Side-chain changes in a minibinder against a Mesorhizobium SRPBCC domain protein

The starting design is a 71-residue minibinder that lays its second and third helices against a mostly helical patch of an SRPBCC domain-containing protein from an unclassified Mesorhizobium. Every structure and outcome here is computed, not measured.

Target sequence: MAVSSNLRSQASNSVLLRTRRSFDHAREAVYAAWVTPEIVRRWLFVSPGNKIISVQIEAHLGGLFSVDELNNEEMIKHWGHFTRVDPPRRLAFTLNVPKNFHGEARIAVDIAKTAEGCRLTLTQSVAGPENAERIWQGMFDGLTNVLQGRQAFERL

Starting binder: MSEEEKDEELIAEKAKGLDPAELQAVMALSPVAVQGENEGKKLSPEEQAKYMRKYFLKIYKIFMEAKKKSQ

Modelled complex:
């Protein structure tokens, strides 16, 4: 029954997904949005209609993170630890979401400077759901919305 | 000098330690953090300004700690 999803999640070199998103903001802003809990709760691991009830982030090598999402009375826990913290360019972490997929994913984020802002490249390896790209791109839509709240530049 | 004026001087002093991209990031993200903490509650202008200063300093610290570790 789950053979096709296992095949996609068990790629021979363990890379399951590489996906990209361009932003009209400096990579420093995109980086800060990954590691600032009050901003993270606006876009990262947020499903429509669900409530984020806890965000903890220790953004340093070996530091822990957790994001708890509540769907009615079902808790969806997201947790792991940072394996690379190299602001404003790179962030890497492990990711466990047993409600969504089996195993421990490895996430690598690379934020490259561009002429108009930056380009984020995300690699997910080892584990993840079959629809991982749609899920990440949906969250990047949310991040774009968060960043657009600052497009109205105000003096003073 | 009022407490608000003292806070504004502190923020101006710390802003000198940020390069332009970092400063723009802090200025852009502080209102987003205020909204996230307050869950969309309407704030008076005074409350908004107070939280904006709080999150400026919080996000500023993220960049300063990152620079310190990368040296």
């Amino acid at each position: 029954m789950a053979v096709s999803s296992n095949l996609r999640s068990q790629a021979s070199n363990s890379v399951l997904l590489r996906t990209r998103r361009s932003f009209d903001h400096a990579r420093e802003a995109v980086y800060a949005a990954w590691v600032t809990p009050e901003i993270v709760r606006r876009w990262l691991f947020v499903s429509p209609g669900n409530k984020i009830i806890s965000v903890q982030i220790e953004a340093h090598l070996g530091g822990l993170f957790s994001v708890d999402e509540l769907n009615n009375e079902e808790m969806i826990k997201h947790w792991g630890h940072f394996t690379r913290v190299d602001p404003p360019r790179r962030l890497a972490f492990t990711l466990n979401v047993p409600k969504n997929f089996h195993g421990e994913a490895r996430i690598a984020v690379d934020i490259a400077k561009t002429a108009e802002g930056c380009r984020l490249t995300l690699t997910q390896s080892v584990a993840g759901p079959e629809n991982a790209e749609r899920i990440w791109q949906g969250m990047f839509d949310g991040l774009t919305n968060v960043l657009q709240g600052r497009q109205a530049f105000e003096r003073l | 000098m009022s407490e608000e004026e003292k806070d504004e001087e502190l923020i101006a002093e710390k802003a000198k330690g940020l390069d332009p991209a970092e400063l723009q990031a802090v200025m852009a993200l502080s209102p987003v953090a205020v909204q996230g903490e307050n869950e969309g509650k309407k704030l008076s202008p005074e409350e908004q300004a107070k939280y904006m200063r709080k999150y400026f300093l919080k996000i500023y610290k993220i960049f300063m700690e990152a620079k310190k570790k990368s040296q």

On binder helix 2, A25, L29 and V32 cover a strip that includes target A29, I39 and V146, while Q35 hydrogen-bonds to target R42. On helix 3, Y55 and K58 meet target E38, F63 rests on target E28, and A66 on target P87. All substitutions are in the binder.

The V32K and Q35E substitutions together reduce predicted affinity for the target. In the starting design, V32 sits against target I39 and V146, and Q35 bonds to target R42. The variant cannot be placed reliably, possibly because lysine brings a charge to a greasy spot. The start remains the current lead.

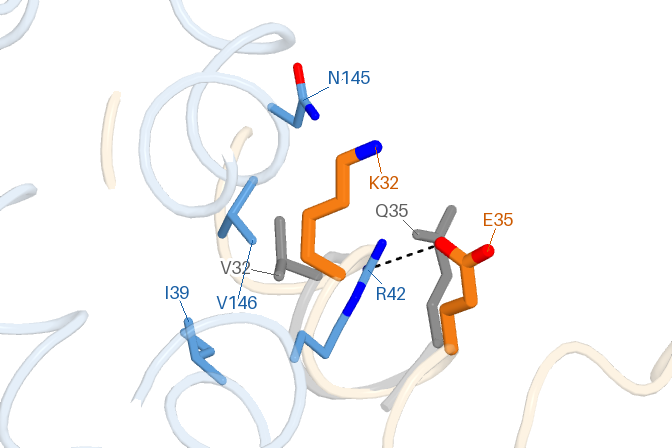
V32K and Q35E near target I39, R42 and V146, with old side chains gray, new ones orange and target residues blue. In every panel, a dashed line is a polar contact in that particular model; only those that persist from model to model count as bonds in the text.

Honestly, the E22R, A28G, Y55R mutant looks like a big step backward in the prediction. E22 and A28 only graze the target, whereas Y55 leans on target E38. No clear binding mode emerges. Glycine may weaken helix 2, or arginine may be a poor stand-in for the aromatic ring.

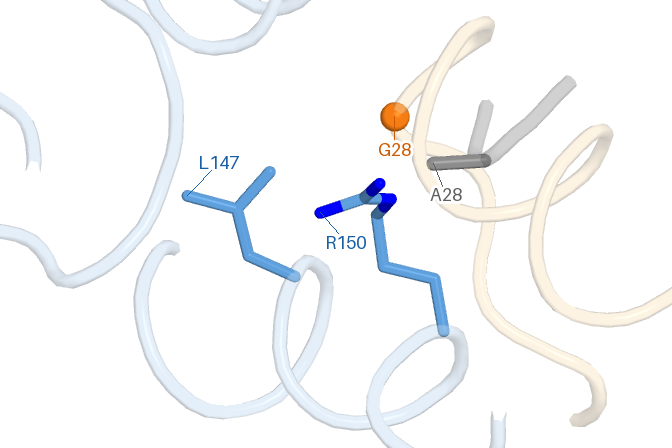
A28G overlaid on the earlier pose, near target L147 and R150.

Here K14Y, G17K and S70D raise predicted binding. None of these positions touches the target steadily before or after, so their own contacts do not explain it. The binder shifts, however: the V32 backbone bonds to target R42, A33 meets target I39, and I62 meets target Y31. This becomes the current lead.

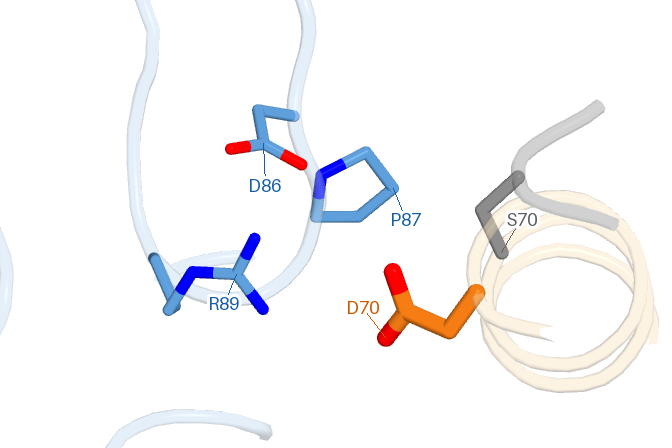
S70D with target D86, P87 and R89.

A change is made to the binder: L29F. The predicted outcome for binding is a steep decline. The leucine nestles among target A29, A32 and I39, and with phenylalanine no convincing complex forms. Both are hydrophobic, so the likely problem is fitting a larger, rigid ring into that space.

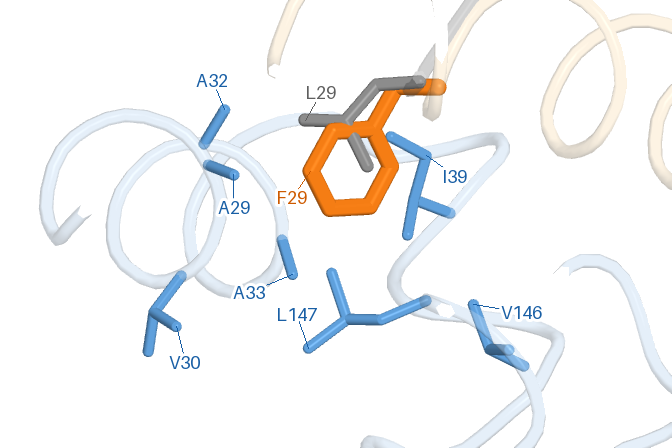
L29F among target A29, A32, I39, V146 and L147.

Incorporating G36S and A66L is expected to reduce affinity. G36 brushes target E38, R41 and R42, and A66 lies against target P87. Both substitutions add bulk close to the target, so crowding is plausible, although the variant's placement is too uncertain to show it.

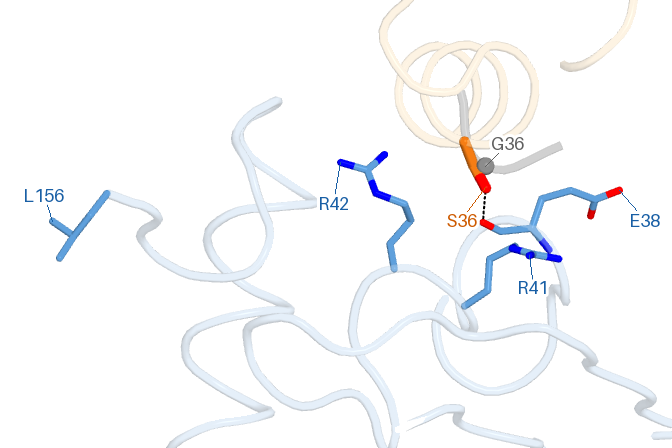
G36S beside target E38, R41 and R42.

A25S leaves the binder's modelled hold tighter than that of the current lead. The alanine rests on target E28 and A29, while serine hydrogen-bonds to target H25, a sensible use for a small hydroxyl. As the binder resettles, L29 trades target A32 for L147, I59 reaches target I39, F63 reaches target A26, and D19 escapes the like charge of target E28. S25 is kept.

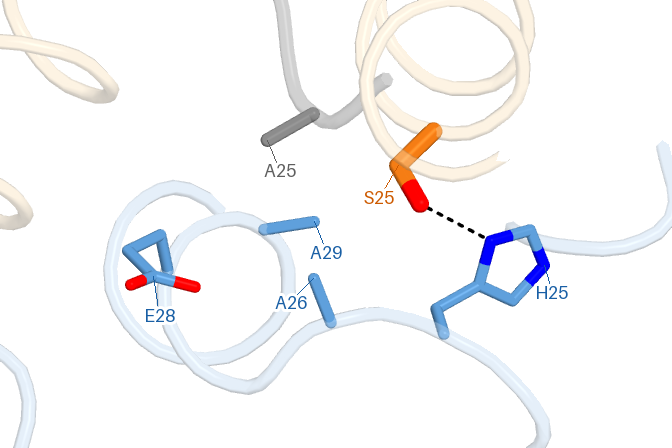
A25S with target H25, A26, E28 and A29.

The S25N and D70V substitutions sharply reduce predicted affinity, leaving no dependable pose. In the current lead, S25 bonds to target H25, and D70 now forms salt bridges with target R27 and R89 despite sitting near target E28. Valine cannot pair with those arginines, and asparagine may have the wrong reach for the histidine. Either could be responsible.

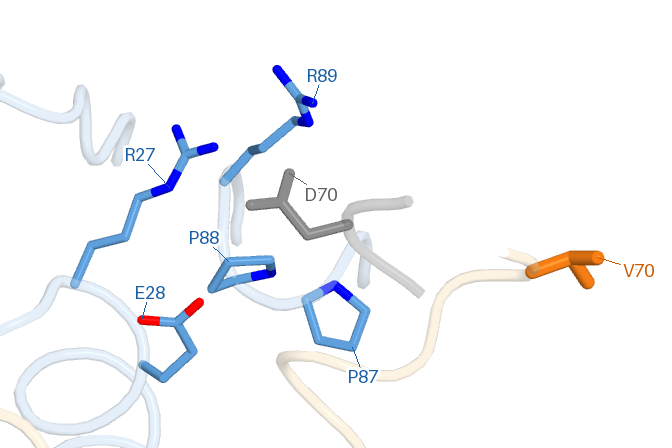
D70V overlaid on the earlier pose, near target R27, P88 and R89.

The Q24E, K58P, F63L mutant looks like a major step backward in the model. Q24 has no regular partner, but K58 pairs with target E38 and F63 covers target A26, E28 and A29. The variant finds no settled position. Proline removes a charge and probably distorts helix 3, while leucine offers less surface than the ring.

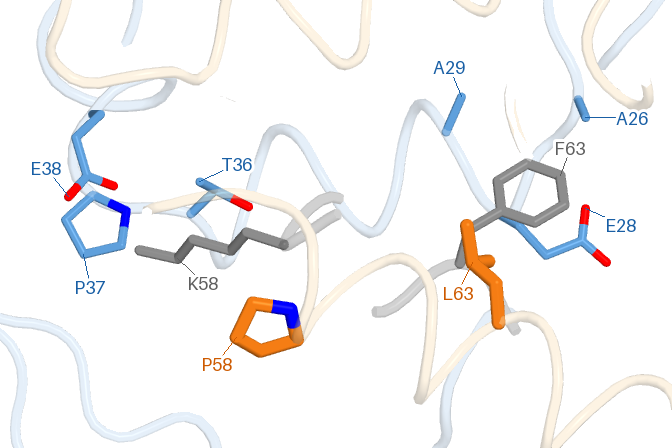
F63L and K58P overlaid on the earlier pose, near target A26, E28, A29 and E38.

Here V32L and Q35Y greatly lower predicted binding. V32 fits against target I39, R42 and V146, and Q35 both touches and hydrogen-bonds to that arginine. How the variant would dock is unclear, but the larger side chains may simply overfill this area.

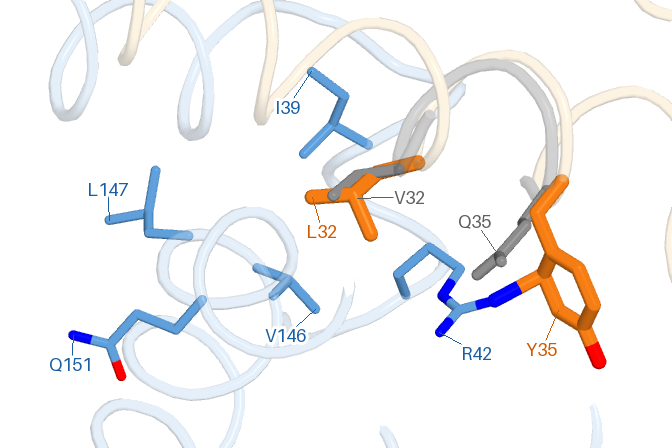
V32L and Q35Y with target I39, R42 and V146.

The binder next receives Q35E alone, and the predicted outcome is an improvement. The hydrogen bond to target R42 becomes a salt bridge, with little change in side-chain size. V32 also picks up target G149, though S25 loses its bond to target H25. E35 is carried forward. This points to V32K as the trouble in the earlier pairing, although the background differs.

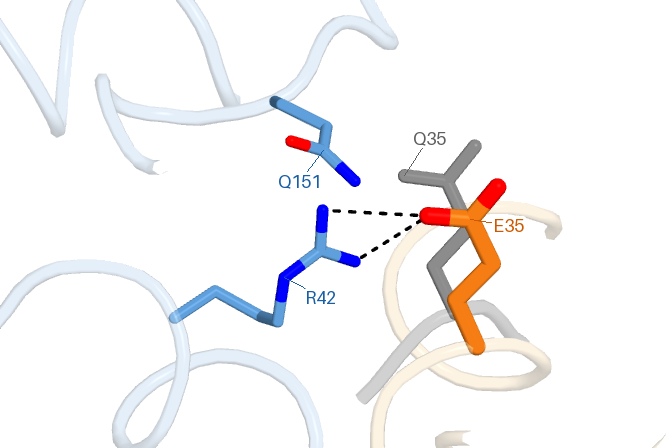
Q35E with target R42 and Q151.

Incorporating Y55F is predicted to cut affinity severely. The tyrosine touches and hydrogen-bonds to target E38, whereas phenylalanine touches target E38 and I39 without that bond. The binder moves: V32 and A33 lose target I39, and E22 approaches the like-charged target E28. New links from K69 to target D86 and P87 apparently do not compensate. The hydroxyl may help hold the binder in register.

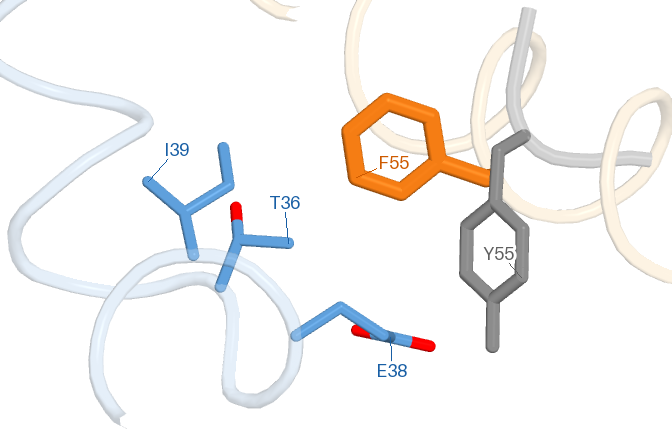
Y55F beside target T36, E38 and I39.

S25P with V32D leaves the computed hold far looser than that of the current lead. Proline gains contact with target H25 and L147, but aspartate keeps none of the valine's contacts, and in the shifted complex L29 loses target A29 and L147. The cost of burying a carboxylate is a likely cause, though proline may contribute.

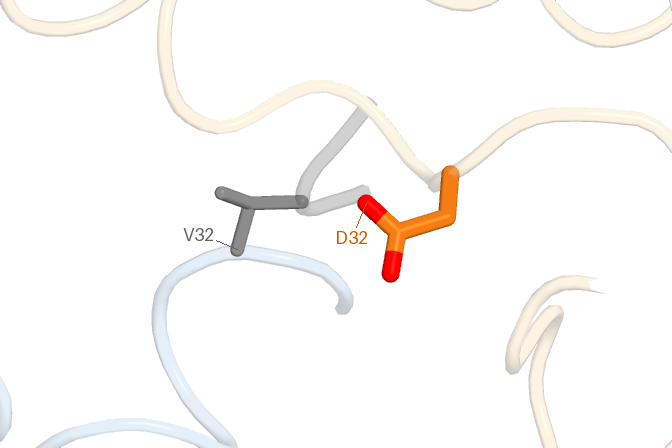
V32D, with the old binder overlaid on the new pose.

The A33G, E37Q and K67T substitutions strongly reduce predicted affinity, and no trustworthy arrangement appears. E37Q should relieve repulsion from target E38, but A33 rests on target I39 and K67 on target E28. Lost packing may outweigh that relief, and glycine and threonine are also poorer helix formers.

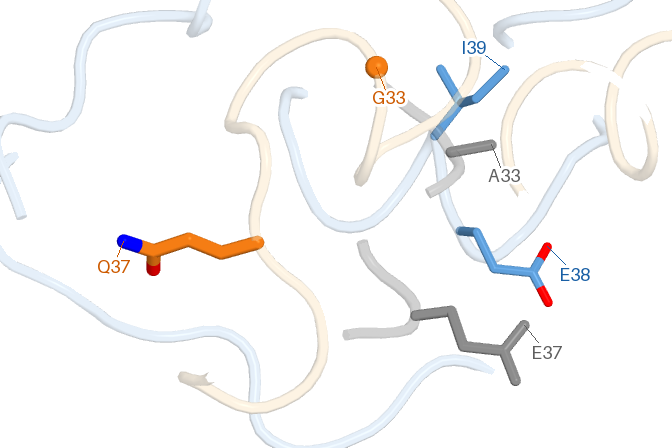
A33G and E37Q overlaid on the earlier pose, near target E38 and I39.

Honestly, the A21E, P31A mutant looks like an improvement in predicted binding. Neither position has a lasting target contact in either form. Elsewhere, S25 regains its bond to target H25, E39 replaces E35 as the salt-bridge partner of target R42, E37 no longer sits near target E38, and A33 loses target I39. Removing a proline may regularize helix 2, but that effect is not isolated. Both substitutions are kept.

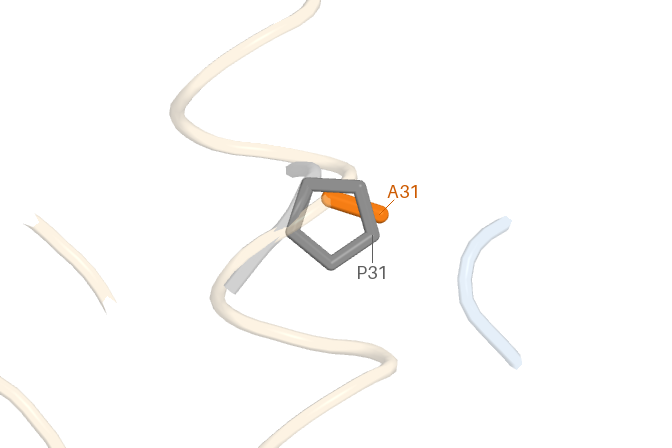
P31A in the binder, with no target residue near enough to draw.

The binder then takes E39K and A66D, and the predicted outcome is a large decline. E39 pairs with target R42, and A66 is tucked among target E28, Y31, P87 and P88. There is no reliable structure to inspect, but each substitution would put like charges together, and aspartate would also occupy a snug site.

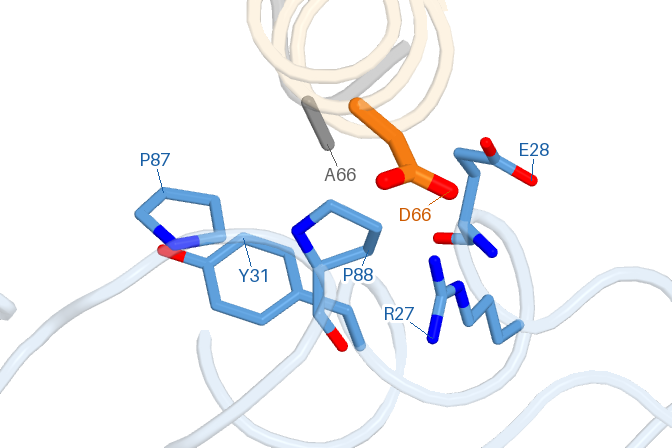
A66D overlaid on the earlier pose, among target E28, Y31, P87 and P88.

Incorporating S25N, L29K and V32A is expected to reduce affinity drastically. S25 bonds to target H25, while L29 and V32 share the hydrophobic surface around target I39 and V146. The variant has no well-defined bound position, plausibly because charging one nonpolar side chain and shrinking the other undoes that packing.

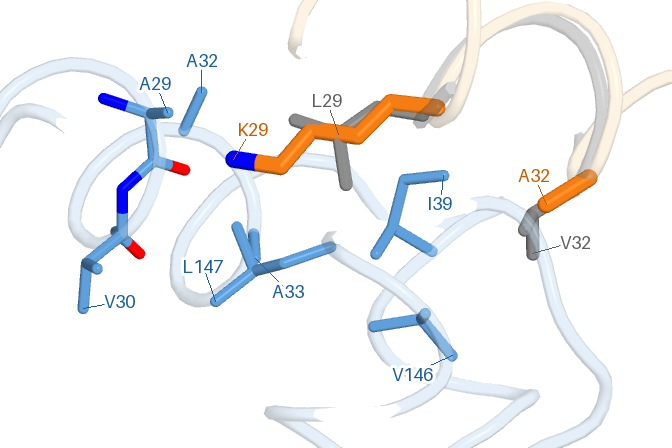
L29K and V32A overlaid on the earlier pose, near target A29, I39, V146 and L147.

The best design overall carries K14Y, G17K, A21E, A25S, P31A, Q35E and S70D. It is predicted to bind far better than the start, with a confidently modelled interface.

Final binder: MSEEEKDEELIAEYAKKLDPEELQSVMALSAVAVEGENEGKKLSPEEQAKYMRKYFLKIYKIFMEAKKKDQ

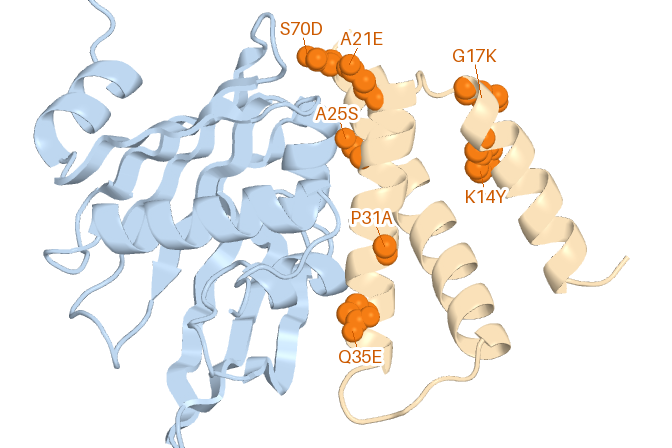
The final complex, with the target pale blue, the binder pale orange and side chains that differ from the start as orange spheres.

What the predictions favor against this target is a closely fitted aliphatic center: binder L29 and V32 against target A29, I39, V146 and L147. A ring at 29 fares badly by itself, and every variant replacing V32 loses ground, though always alongside other substitutions. Binder I62, F63 and a small A66 extend the packing over target A26, Y31, A32 and P87.

Around that center, they favor matched polar groups. Single substitutions support serine at binder 25 near target H25, glutamate at 35 near target R42, and tyrosine over phenylalanine at 55 beside target E38. The final model also pairs binder E39 with target R42, K58 with target E38, and D70 with target R27 and R89. On the less direct evidence of combined substitutions, the predictions favor keeping those charge pairs and avoiding extra bulk or charge at binder 32 and 66, as well as new glycines or prolines in the contacting helices.